Antibody Fv variants against an Lrp/AsnC family transcriptional regulator

Target, from a Candidatus Bathyarchaeota archaeon: MPVLAYVLFKVNSGTEREVAQKLIEFGEVKQADIIFGEYDVVAKMVTQDLDKLEEFVSEKIRAVPNVLVTSTMIISREYKAINQIPAKK

Starting Fv: VH: EVQLVQSGAEVKKPGSSVKVSCKASGYDFSDRAISWVRQAPGQGLEWMGVIYPEDGETNYAQKFQGRVTITADESTSTAYMELSSLRSEDTAVYYCARLLLPETLVMVYWGQGTLVTVSS VL: NFMLTQPHSVSESPGKTVTISCTRSSGSVEKYGVQWYQQRPGSAPTTVIYEGKIRRSGVPDRFSGSIDSSSNSASLTISGLKTEDEADYYCQSYDKSTGDVVFGGGTKLTVL

The two are predicted to dock like this:
Amino acid sequence: MPVLAYVLFKVNSGTEREVAQKLIEFGEVKQADIIFGEYDVVAKMVTQDLDKLEEFVSEKIRAVPNVLVTSTMIISREYKAINQIPAKK
Amino acid sequence: EVQLVQSGAEVKKPGSSVKVSCKASGYDFSDRAISWVRQAPGQGLEWMGVIYPEDGETNYAQKFQGRVTITADESTSTAYMELSSLRSEDTAVYYCARLLLPETLVMVYWGQGTLVTVSS
Amino acid sequence: NFMLTQPHSVSESPGKTVTISCTRSSGSVEKYGVQWYQQRPGSAPTTVIYEGKIRRSGVPDRFSGSIDSSSNSASLTISGLKTEDEADYYCQSYDKSTGDVVFGGGTKLTVL
Repeated sequence: MPVLAYVLFKVNSGTEREVAQKLIEFGEVKQADIIFGEYDVVAKMVTQDLDKLEEFVSEKIRAVPNVLVTSTMIISREYKAINQIPAKK
Repeated sequence: EVQLVQSGAEVKKPGSSVKVSCKASGYDFSDRAISWVRQAPGQGLEWMGVIYPEDGETNYAQKFQGRVTITADESTSTAYMELSSLRSEDTAVYYCARLLLPETLVMVYWGQGTLVTVSS
Repeated sequence: NFMLTQPHSVSESPGKTVTISCTRSSGSVEKYGVQWYQQRPGSAPTTVIYEGKIRRSGVPDRFSGSIDSSSNSASLTISGLKTEDEADYYCQSYDKSTGDVVFGGGTKLTVL
């Protein structure tokens, strides 16, 4: 079963854009956003299982320059709003 | 790891068509656009167009408009580039490349290239 | 539409520093950014720098990119030159008004 996660980042000041762009280089990273608050960047990730997630975070994500702190949050269930489709296909 | 694997070399006659495939792996195929770039022998890189697999939207370089068709098959994670009405000057190596973001047109991963030779 | 102009060739000795320029004829190089690709003979291009200065993961830190808005140009700088750096280097940007991607003509780097 695929594992979805959010990883929250604290980064060196002024490096948010560069970190976010480097994060989306990875195939496991579906999205990265610059945010305001306690953390600076949040990324949504997908891996094949928890072992692969731990490996990915420890070996690839934490090696990204200017990353200071990571906090991993496993997604247990996803809810998405679906835009209305104006016409039948 | 992200990989783009292209179909093998082809030899074509003038006036025919060629269809090159690009199989993507290591990411969710619909998450990123794929661009096509060619390089004639001894020449520079020339952009052909891009496809956004999520909605199938394409944008073609003006030079190839009307001759190129770029498609994607989500079920096989494969993009295709078809070039019609081939001429000898279409002899080139054809590359697919995955974009970082659609709006920046930044190519990050490249296929190995497919040589297409057009000769009589 | 616009053009990206690169020198045809540059050369320098091992251990030295070289800079390859890329000048955009119209539209802001800073606004649209510039990518740099390396191509060794017989190989596919690889991405070295994107968005003017961001080094692709795995690229050595002796490669750097910069933007000069006053001359509307980008530069690729390679310090500590090694023989494996011999390659063709292409800059790339896009034209928002036409949607076209434009490559520079390429620069052959020779390490003597």

The site comprised a helix face running from Arg17 to Glu25, the following loop from Phe26 to Val29, Lys30 on a strand, and the tail from Ala87 to Lys89. It was largely charged, with Ile24 offering a hydrophobic surface. All structures and binding effects described here were computed, not measured.

Binder residues carry H: or L: for the heavy or light chain and are numbered sequentially along each; unprefixed residues belong to the target. Each step was made from, and compared with, the template, meaning the best design up to that point.

1. H:R32K replaced an arginine that hydrogen-bonded to the backbone of Ile24 and Val29, and L:Y50N replaced a framework tyrosine that lay against Gln21 and hydrogen-bonded to Glu25. Predicted affinity decreased. No reliable complex emerged, but lysine may have lacked arginine's spread of donors, and asparagine the ring's reach.

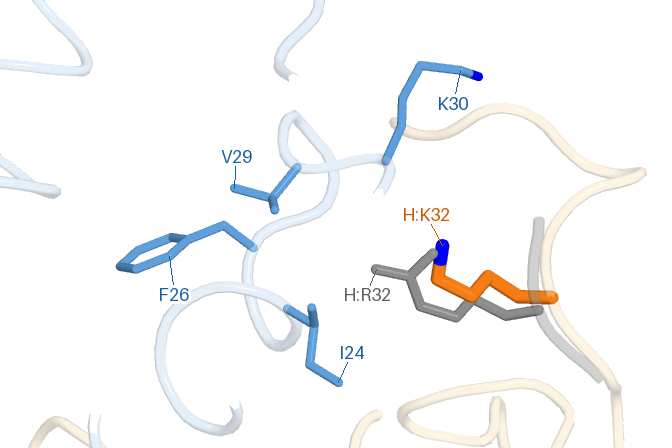
H:R32K overlaid on the template's pose, with the old side chain gray, the new one orange, and target Ile24, Phe26, Val29 and Lys30 blue. Throughout, dashed lines are the polar contacts of just the one model drawn; the discussion ignores those that don't recur across predictions.

2. H:G26H and H:D28W altered CDR-H1, where the glycine grazed Gly27 and Glu28 and the aspartate formed a salt bridge with Lys30. The calculation strongly disfavored the pair and left its placement uncertain. Lost charge pairing or added bulk in the loop could have been responsible.

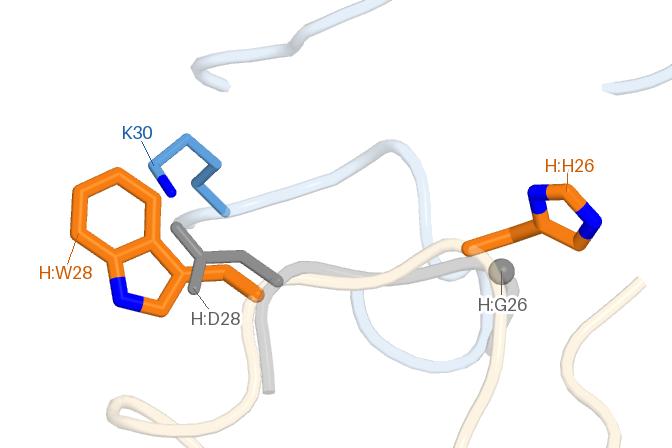
H:D28W and H:G26H overlaid on the template's pose, with Lys30.

3. H:G26N changed the same glycine, while H:L101W enlarged a CDR-H3 leucine that rested on Ile24. Predicted affinity decreased sharply, and no dependable contacts could be read. The indole may have been too large, or the loop may have needed glycine's backbone freedom.

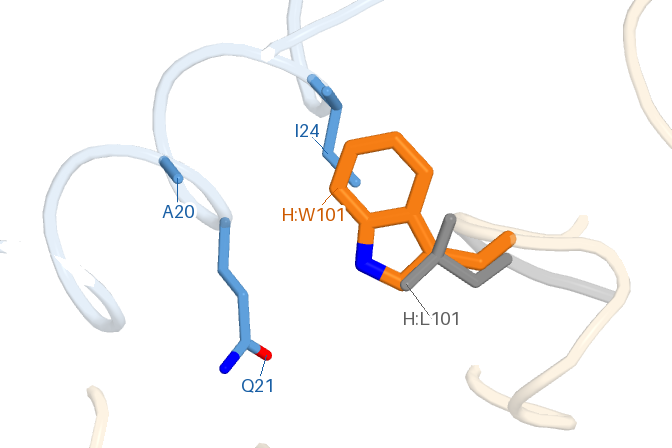
H:L101W overlaid on the template's pose, with Ala20, Gln21 and Ile24.

4. H:L101W, at the Ile24 contact, was next paired with L:R56P, replacing a CDR-L2 arginine salt-bridged to Glu25. This was computed to be highly unfavorable, with no well-defined complex. Tryptophan was again suspect, although proline both removed a charge and constrained the backbone.

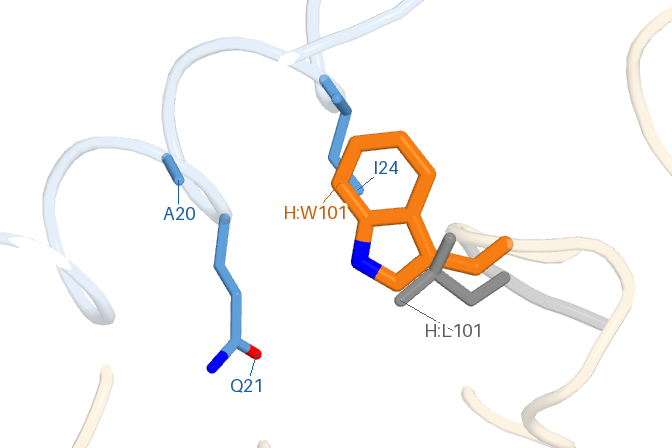
Ala20, Gln21 and Ile24 with H:L101W, superimposed on the template's pose.

5. L:E51D and L:R56K shortened CDR-L2 side chains that formed salt bridges with Arg17 and Glu25, respectively. Predicted affinity increased, and this variant became the template. L:Asp51 kept the Arg17 bridge and hydrogen-bonded to Gln21, L:Lys56 simply lay against Glu25, and H:Leu100 gained contact with Gln21. Shorter residues of the same charge may have fitted the helix better, though neither substitution was tested alone.

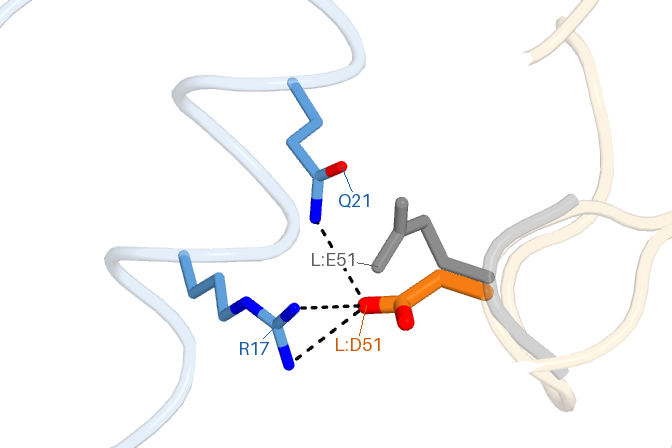
L:E51D with Arg17 and Gln21.

6. H:L101H replaced the leucine on Ile24, and L:D51E restored glutamate at the Arg17 and Gln21 contact. Predicted affinity was essentially unchanged, so the template stood. Histidine still met Ile24, and glutamate made the same bonds as aspartate, so the Gln21 hydrogen bond did not require the shorter acid.

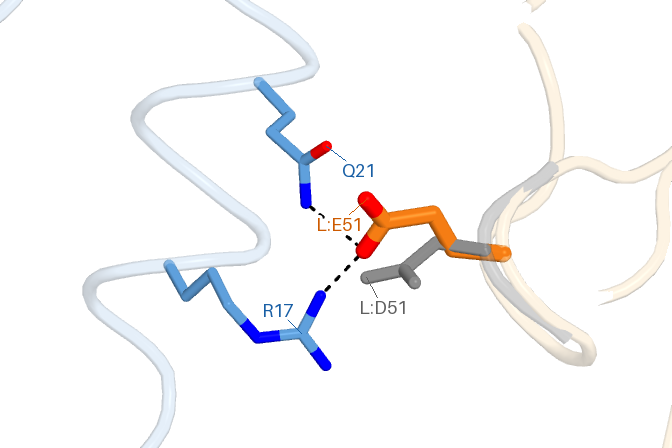
L:D51E with Arg17 and Gln21.

7. H:Y27L removed a CDR-H1 ring lying on Gly27, and H:Y109N removed a CDR-H3 tyrosine bonded to the Glu25 backbone. A large decrease in predicted affinity followed. Leucine only brushed Val46 and asparagine had no lasting contact, though H:Glu57 gained a salt bridge with Lys88. Probably neither smaller residue could reach the backbone around the end of the helix.

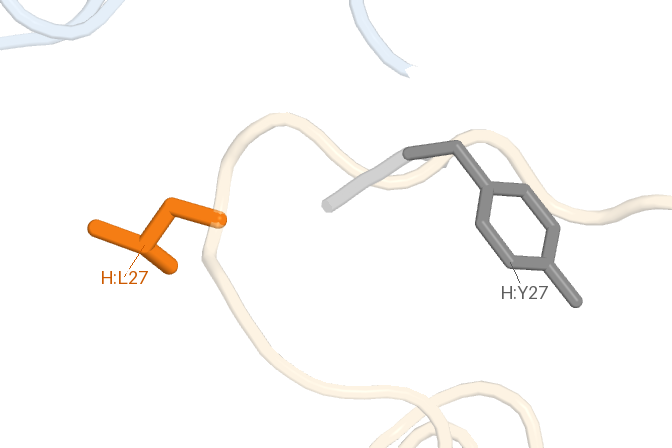
H:Y27L, with the template overlaid on the variant's pose.

8. H:R98W and H:Y109F replaced CDR-H3 residues that hydrogen-bonded to the backbone of Ile24 and Glu25, respectively. The pair was strongly disfavored by the calculation. The binder shifted, with tryptophan against Glu25 and phenylalanine scarcely reaching it; H:Leu100 lost Gln21, and L:Arg55 lost its backbone hydrogen bond to Lys22. Aromatic packing apparently could not replace the polar anchoring.

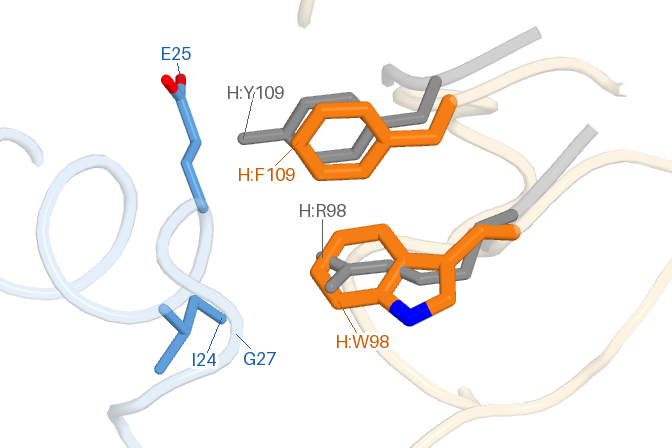
H:R98W and H:Y109F with Ile24, Glu25 and Gly27.

9. H:L101H, at the Ile24 contact, was combined with H:L105R, at a CDR-H3 position with no persistent target contact. The calculation favored this variant, which became the template. Histidine stayed on Ile24 and arginine found no stable partner, while H:Arg32 gained a bond to the Phe26 backbone and H:Tyr52 met Lys89. The substituted residues' own contacts did not explain the gain; an indirect effect on loop shape was possible.

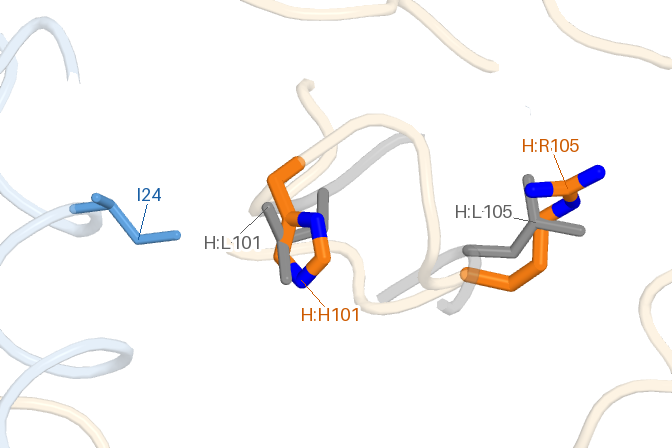
H:L101H and H:L105R with Ile24.

10. H:P102G replaced a CDR-H3 proline that skimmed Lys89, and L:D51E lengthened the acid bonded to Arg17 and Gln21. Predicted affinity decreased greatly, and the binder could not be placed reliably. Since glutamate had been tolerated in step 6, a loosened CDR-H3 was the likelier cause.

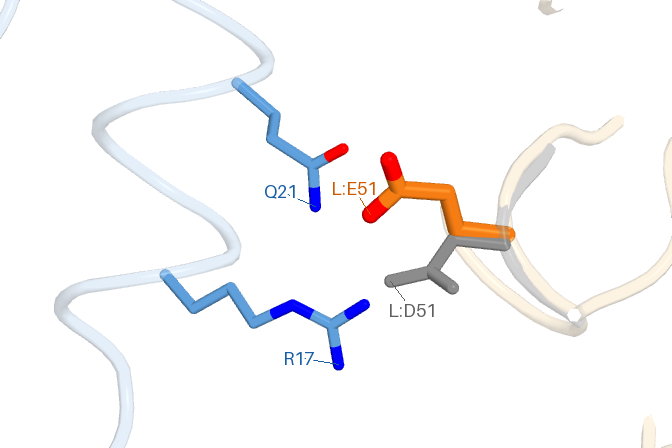
L:D51E overlaid on the template's pose, with Arg17 and Gln21.

11. H:R98W again removed the arginine bonded to the Ile24 backbone, while L:I54K replaced an isoleucine lying across Glu18 and Lys22. The result was computed to be very unfavorable. Tryptophan rested on Glu25 and lysine hydrogen-bonded to Gln21, while L:Tyr50 lost Gln21 and L:Asp51 lost its Arg17 bridge. Lysine may have displaced its neighbors, compounding the loss of the backbone anchor.

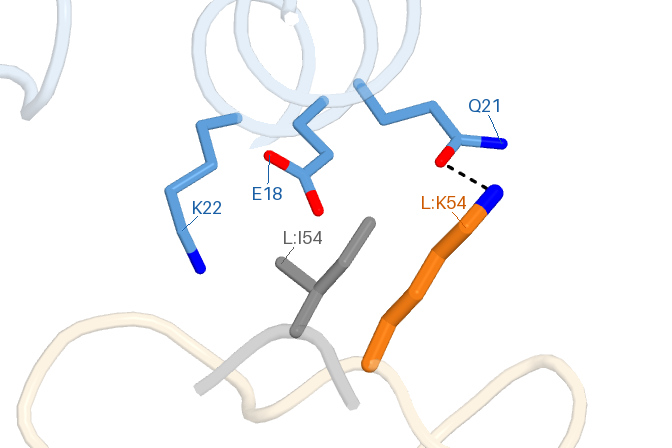
L:I54K with Glu18, Gln21 and Lys22.

12. H:R32Q replaced the arginine bonded to the backbone of Ile24, Phe26 and Val29, and L:Y50F removed the hydroxyl from the tyrosine contacting Gln21 and Glu25. The calculation strongly disfavored them and gave no trustworthy arrangement. Both probably gave up hydrogen bonds, as glutamine is shorter than arginine and phenylalanine's side chain has no donor.

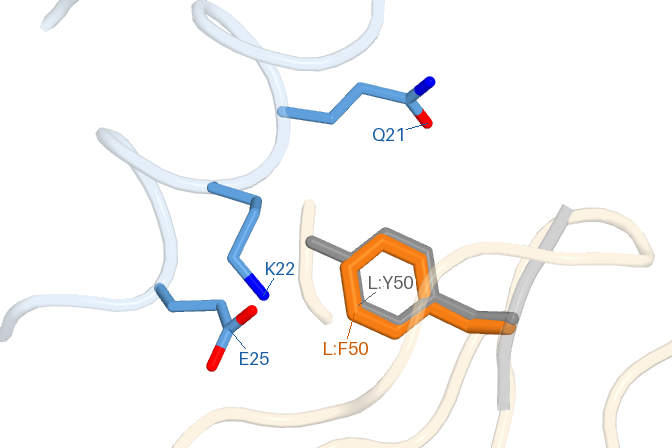
L:Y50F with Gln21, Lys22 and Glu25.

13. H:Y52F and H:D55S altered CDR-H2, where the tyrosine touched Lys89 and the aspartate formed a salt bridge with it. Predicted affinity stayed about level, and the template was kept. Neither new residue held the target, H:Glu57 lost its Lys89 bridge, and H:Arg32 lost its Phe26 bond. Salt bridges to a terminal lysine, likely mobile and solvated, seemed to contribute little.

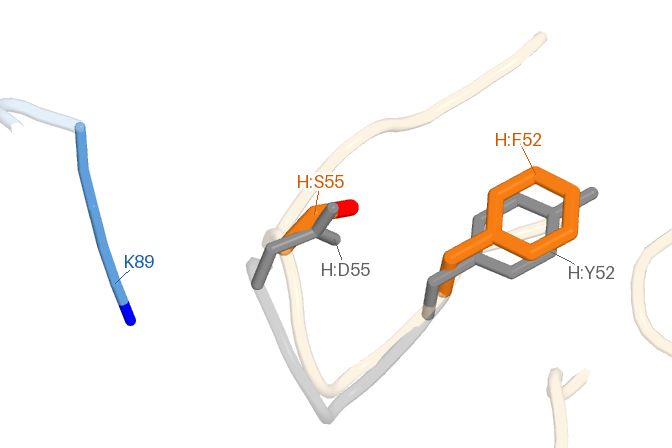
H:D55S and H:Y52F with Lys89.

14. H:D31E lengthened an acid paired with Lys30, and L:Y50T replaced the tyrosine on Gln21 and Glu25. Predicted affinity decreased steeply, leaving the binding mode unresolved. Threonine was probably too short to take over the ring's contacts, though the longer acid may also have fitted poorly.

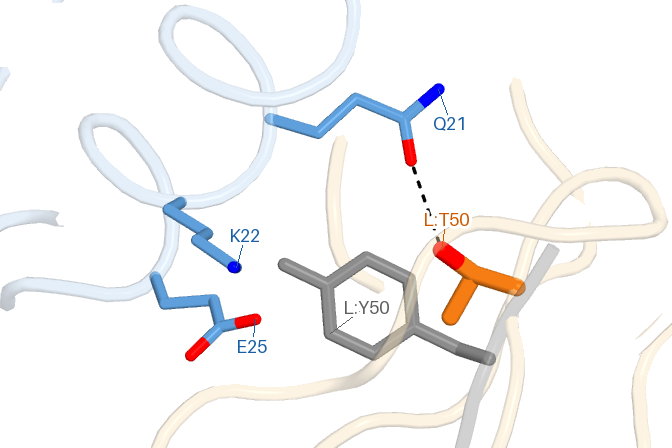
L:Y50T with Gln21, Lys22 and Glu25.

15. H:R32W replaced the backbone-binding arginine of CDR-H1, and H:L100I reshaped a leucine that sat against Gln21, Ile24 and Glu25. This pair was computed to be highly unfavorable, and its contacts were uncertain. The indole probably could not reproduce arginine's bonds, and isoleucine's branching near the backbone may have disturbed the packing.

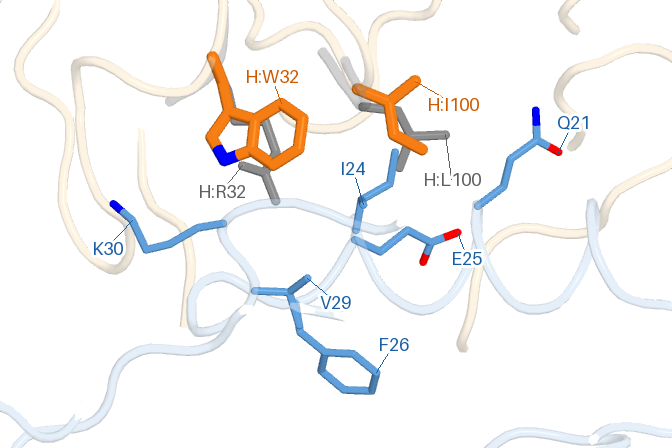
H:R32W and H:L100I with Gln21, Ile24, Glu25, Phe26, Val29 and Lys30.

16. H:Y52W enlarged the ring on Lys89, and L:S57T added a methyl group to a serine that bonded to Glu25 through side chain and backbone. Predicted affinity increased, and both substitutions entered the template. Tryptophan stayed on Lys89, while threonine kept the Glu25 bonds and also bonded to Lys22. H:Pro102 gained packing with Ala87, as did L:Lys56 with Glu25. The broader ring may have supported the tail, or threonine may have steadied CDR-L2.

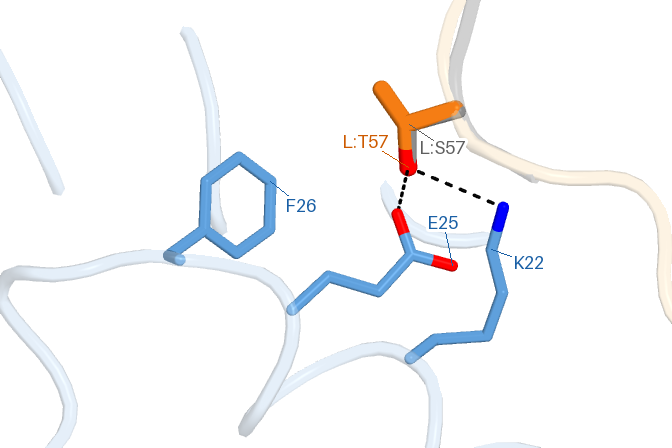
L:S57T with Lys22, Glu25 and Phe26.

17. H:W52D put an acid in place of the ring on Lys89, and L:T57S restored serine at the Lys22 and Glu25 contact. The calculation disfavored the change. Serine kept threonine's hydrogen bonds, but aspartate made no stable contact. Although H:Asp55 gained packing with Lys89, H:Pro102 lost Ala87, H:Glu103 lost Lys88 and L:Lys56 lost Glu25. Removal of the ring seemed the likelier cause.

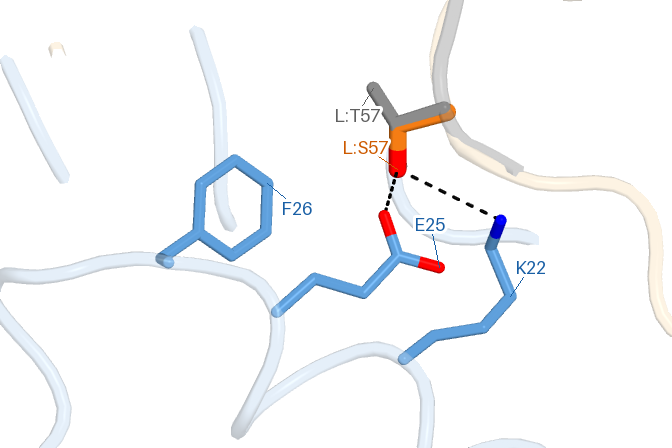
L:T57S with Lys22, Glu25 and Phe26.

18. H:W52D, at the Lys89 contact, was paired with L:K56D, reversing the charge of the lysine against Glu25. Predicted affinity decreased sharply, with no credible docking geometry. The larger penalty than in step 17 suggested repulsion between L:Asp56 and Glu25.

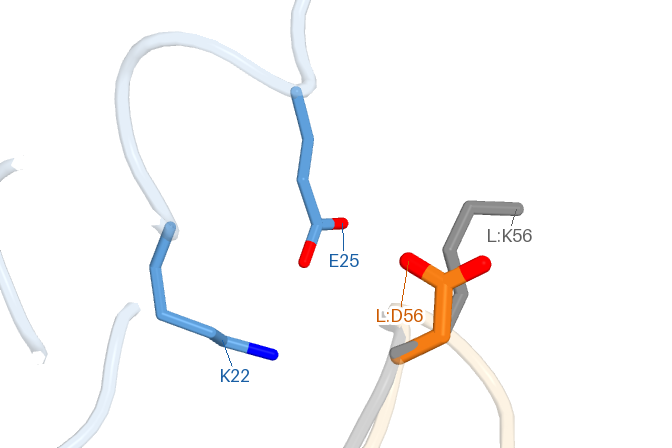
L:K56D overlaid on the template's pose, with Lys22 and Glu25.

The step 16 variant ranked highest, with predicted affinity far above the start and a confidently modelled interface. It carried H:Y52W, H:L101H, H:L105R, L:E51D, L:R56K and L:S57T.

Final Fv: VH: EVQLVQSGAEVKKPGSSVKVSCKASGYDFSDRAISWVRQAPGQGLEWMGVIWPEDGETNYAQKFQGRVTITADESTSTAYMELSSLRSEDTAVYYCARLLHPETRVMVYWGQGTLVTVSS VL: NFMLTQPHSVSESPGKTVTISCTRSSGSVEKYGVQWYQQRPGSAPTTVIYDGKIRKTGVPDRFSGSIDSSSNSASLTISGLKTEDEADYYCQSYDKSTGDVVFGGGTKLTVL

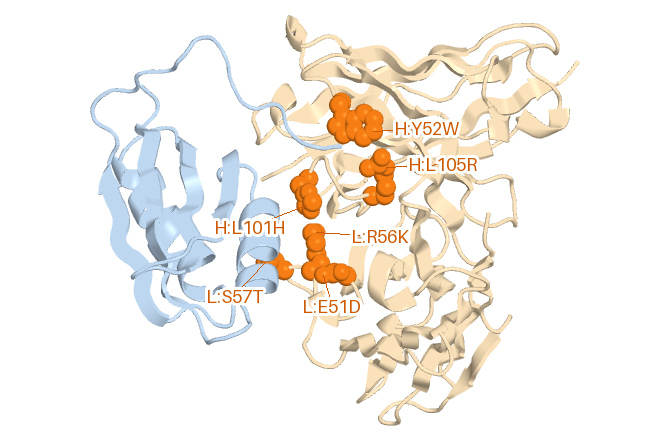
The final complex, with the target pale blue, the binder pale orange, and side chains that differ from the start as orange spheres.

The predictions favored a binder that hydrogen-bonded to the backbone from Ile24 to Val29, through H:Arg32, H:Arg98 and H:Tyr109, and surrounded Glu25 with L:Tyr50, a basic residue at L:56 and a small hydroxyl residue at L:57. The preferred packing came from H:Leu100 and L:Ile54 on the helix, leucine or histidine at H:101 on Ile24, and H:Tyr27 on Gly27. Acids flanked this core, at L:51 for Arg17 and at H:28 and H:31 for Lys30. At the tail, the favored designs had an aromatic residue at H:52, while the Lys89 salt bridges appeared dispensable.

The calculation disfavored variants that replaced the anchoring arginines or tyrosines, put tryptophan at H:28 or H:101, put aspartate at H:52 or L:56, or altered loop flexibility by replacing H:Gly26 or H:Pro102 or introducing proline at L:56. Because every step changed two residues, these preferences for individual positions remained inferences.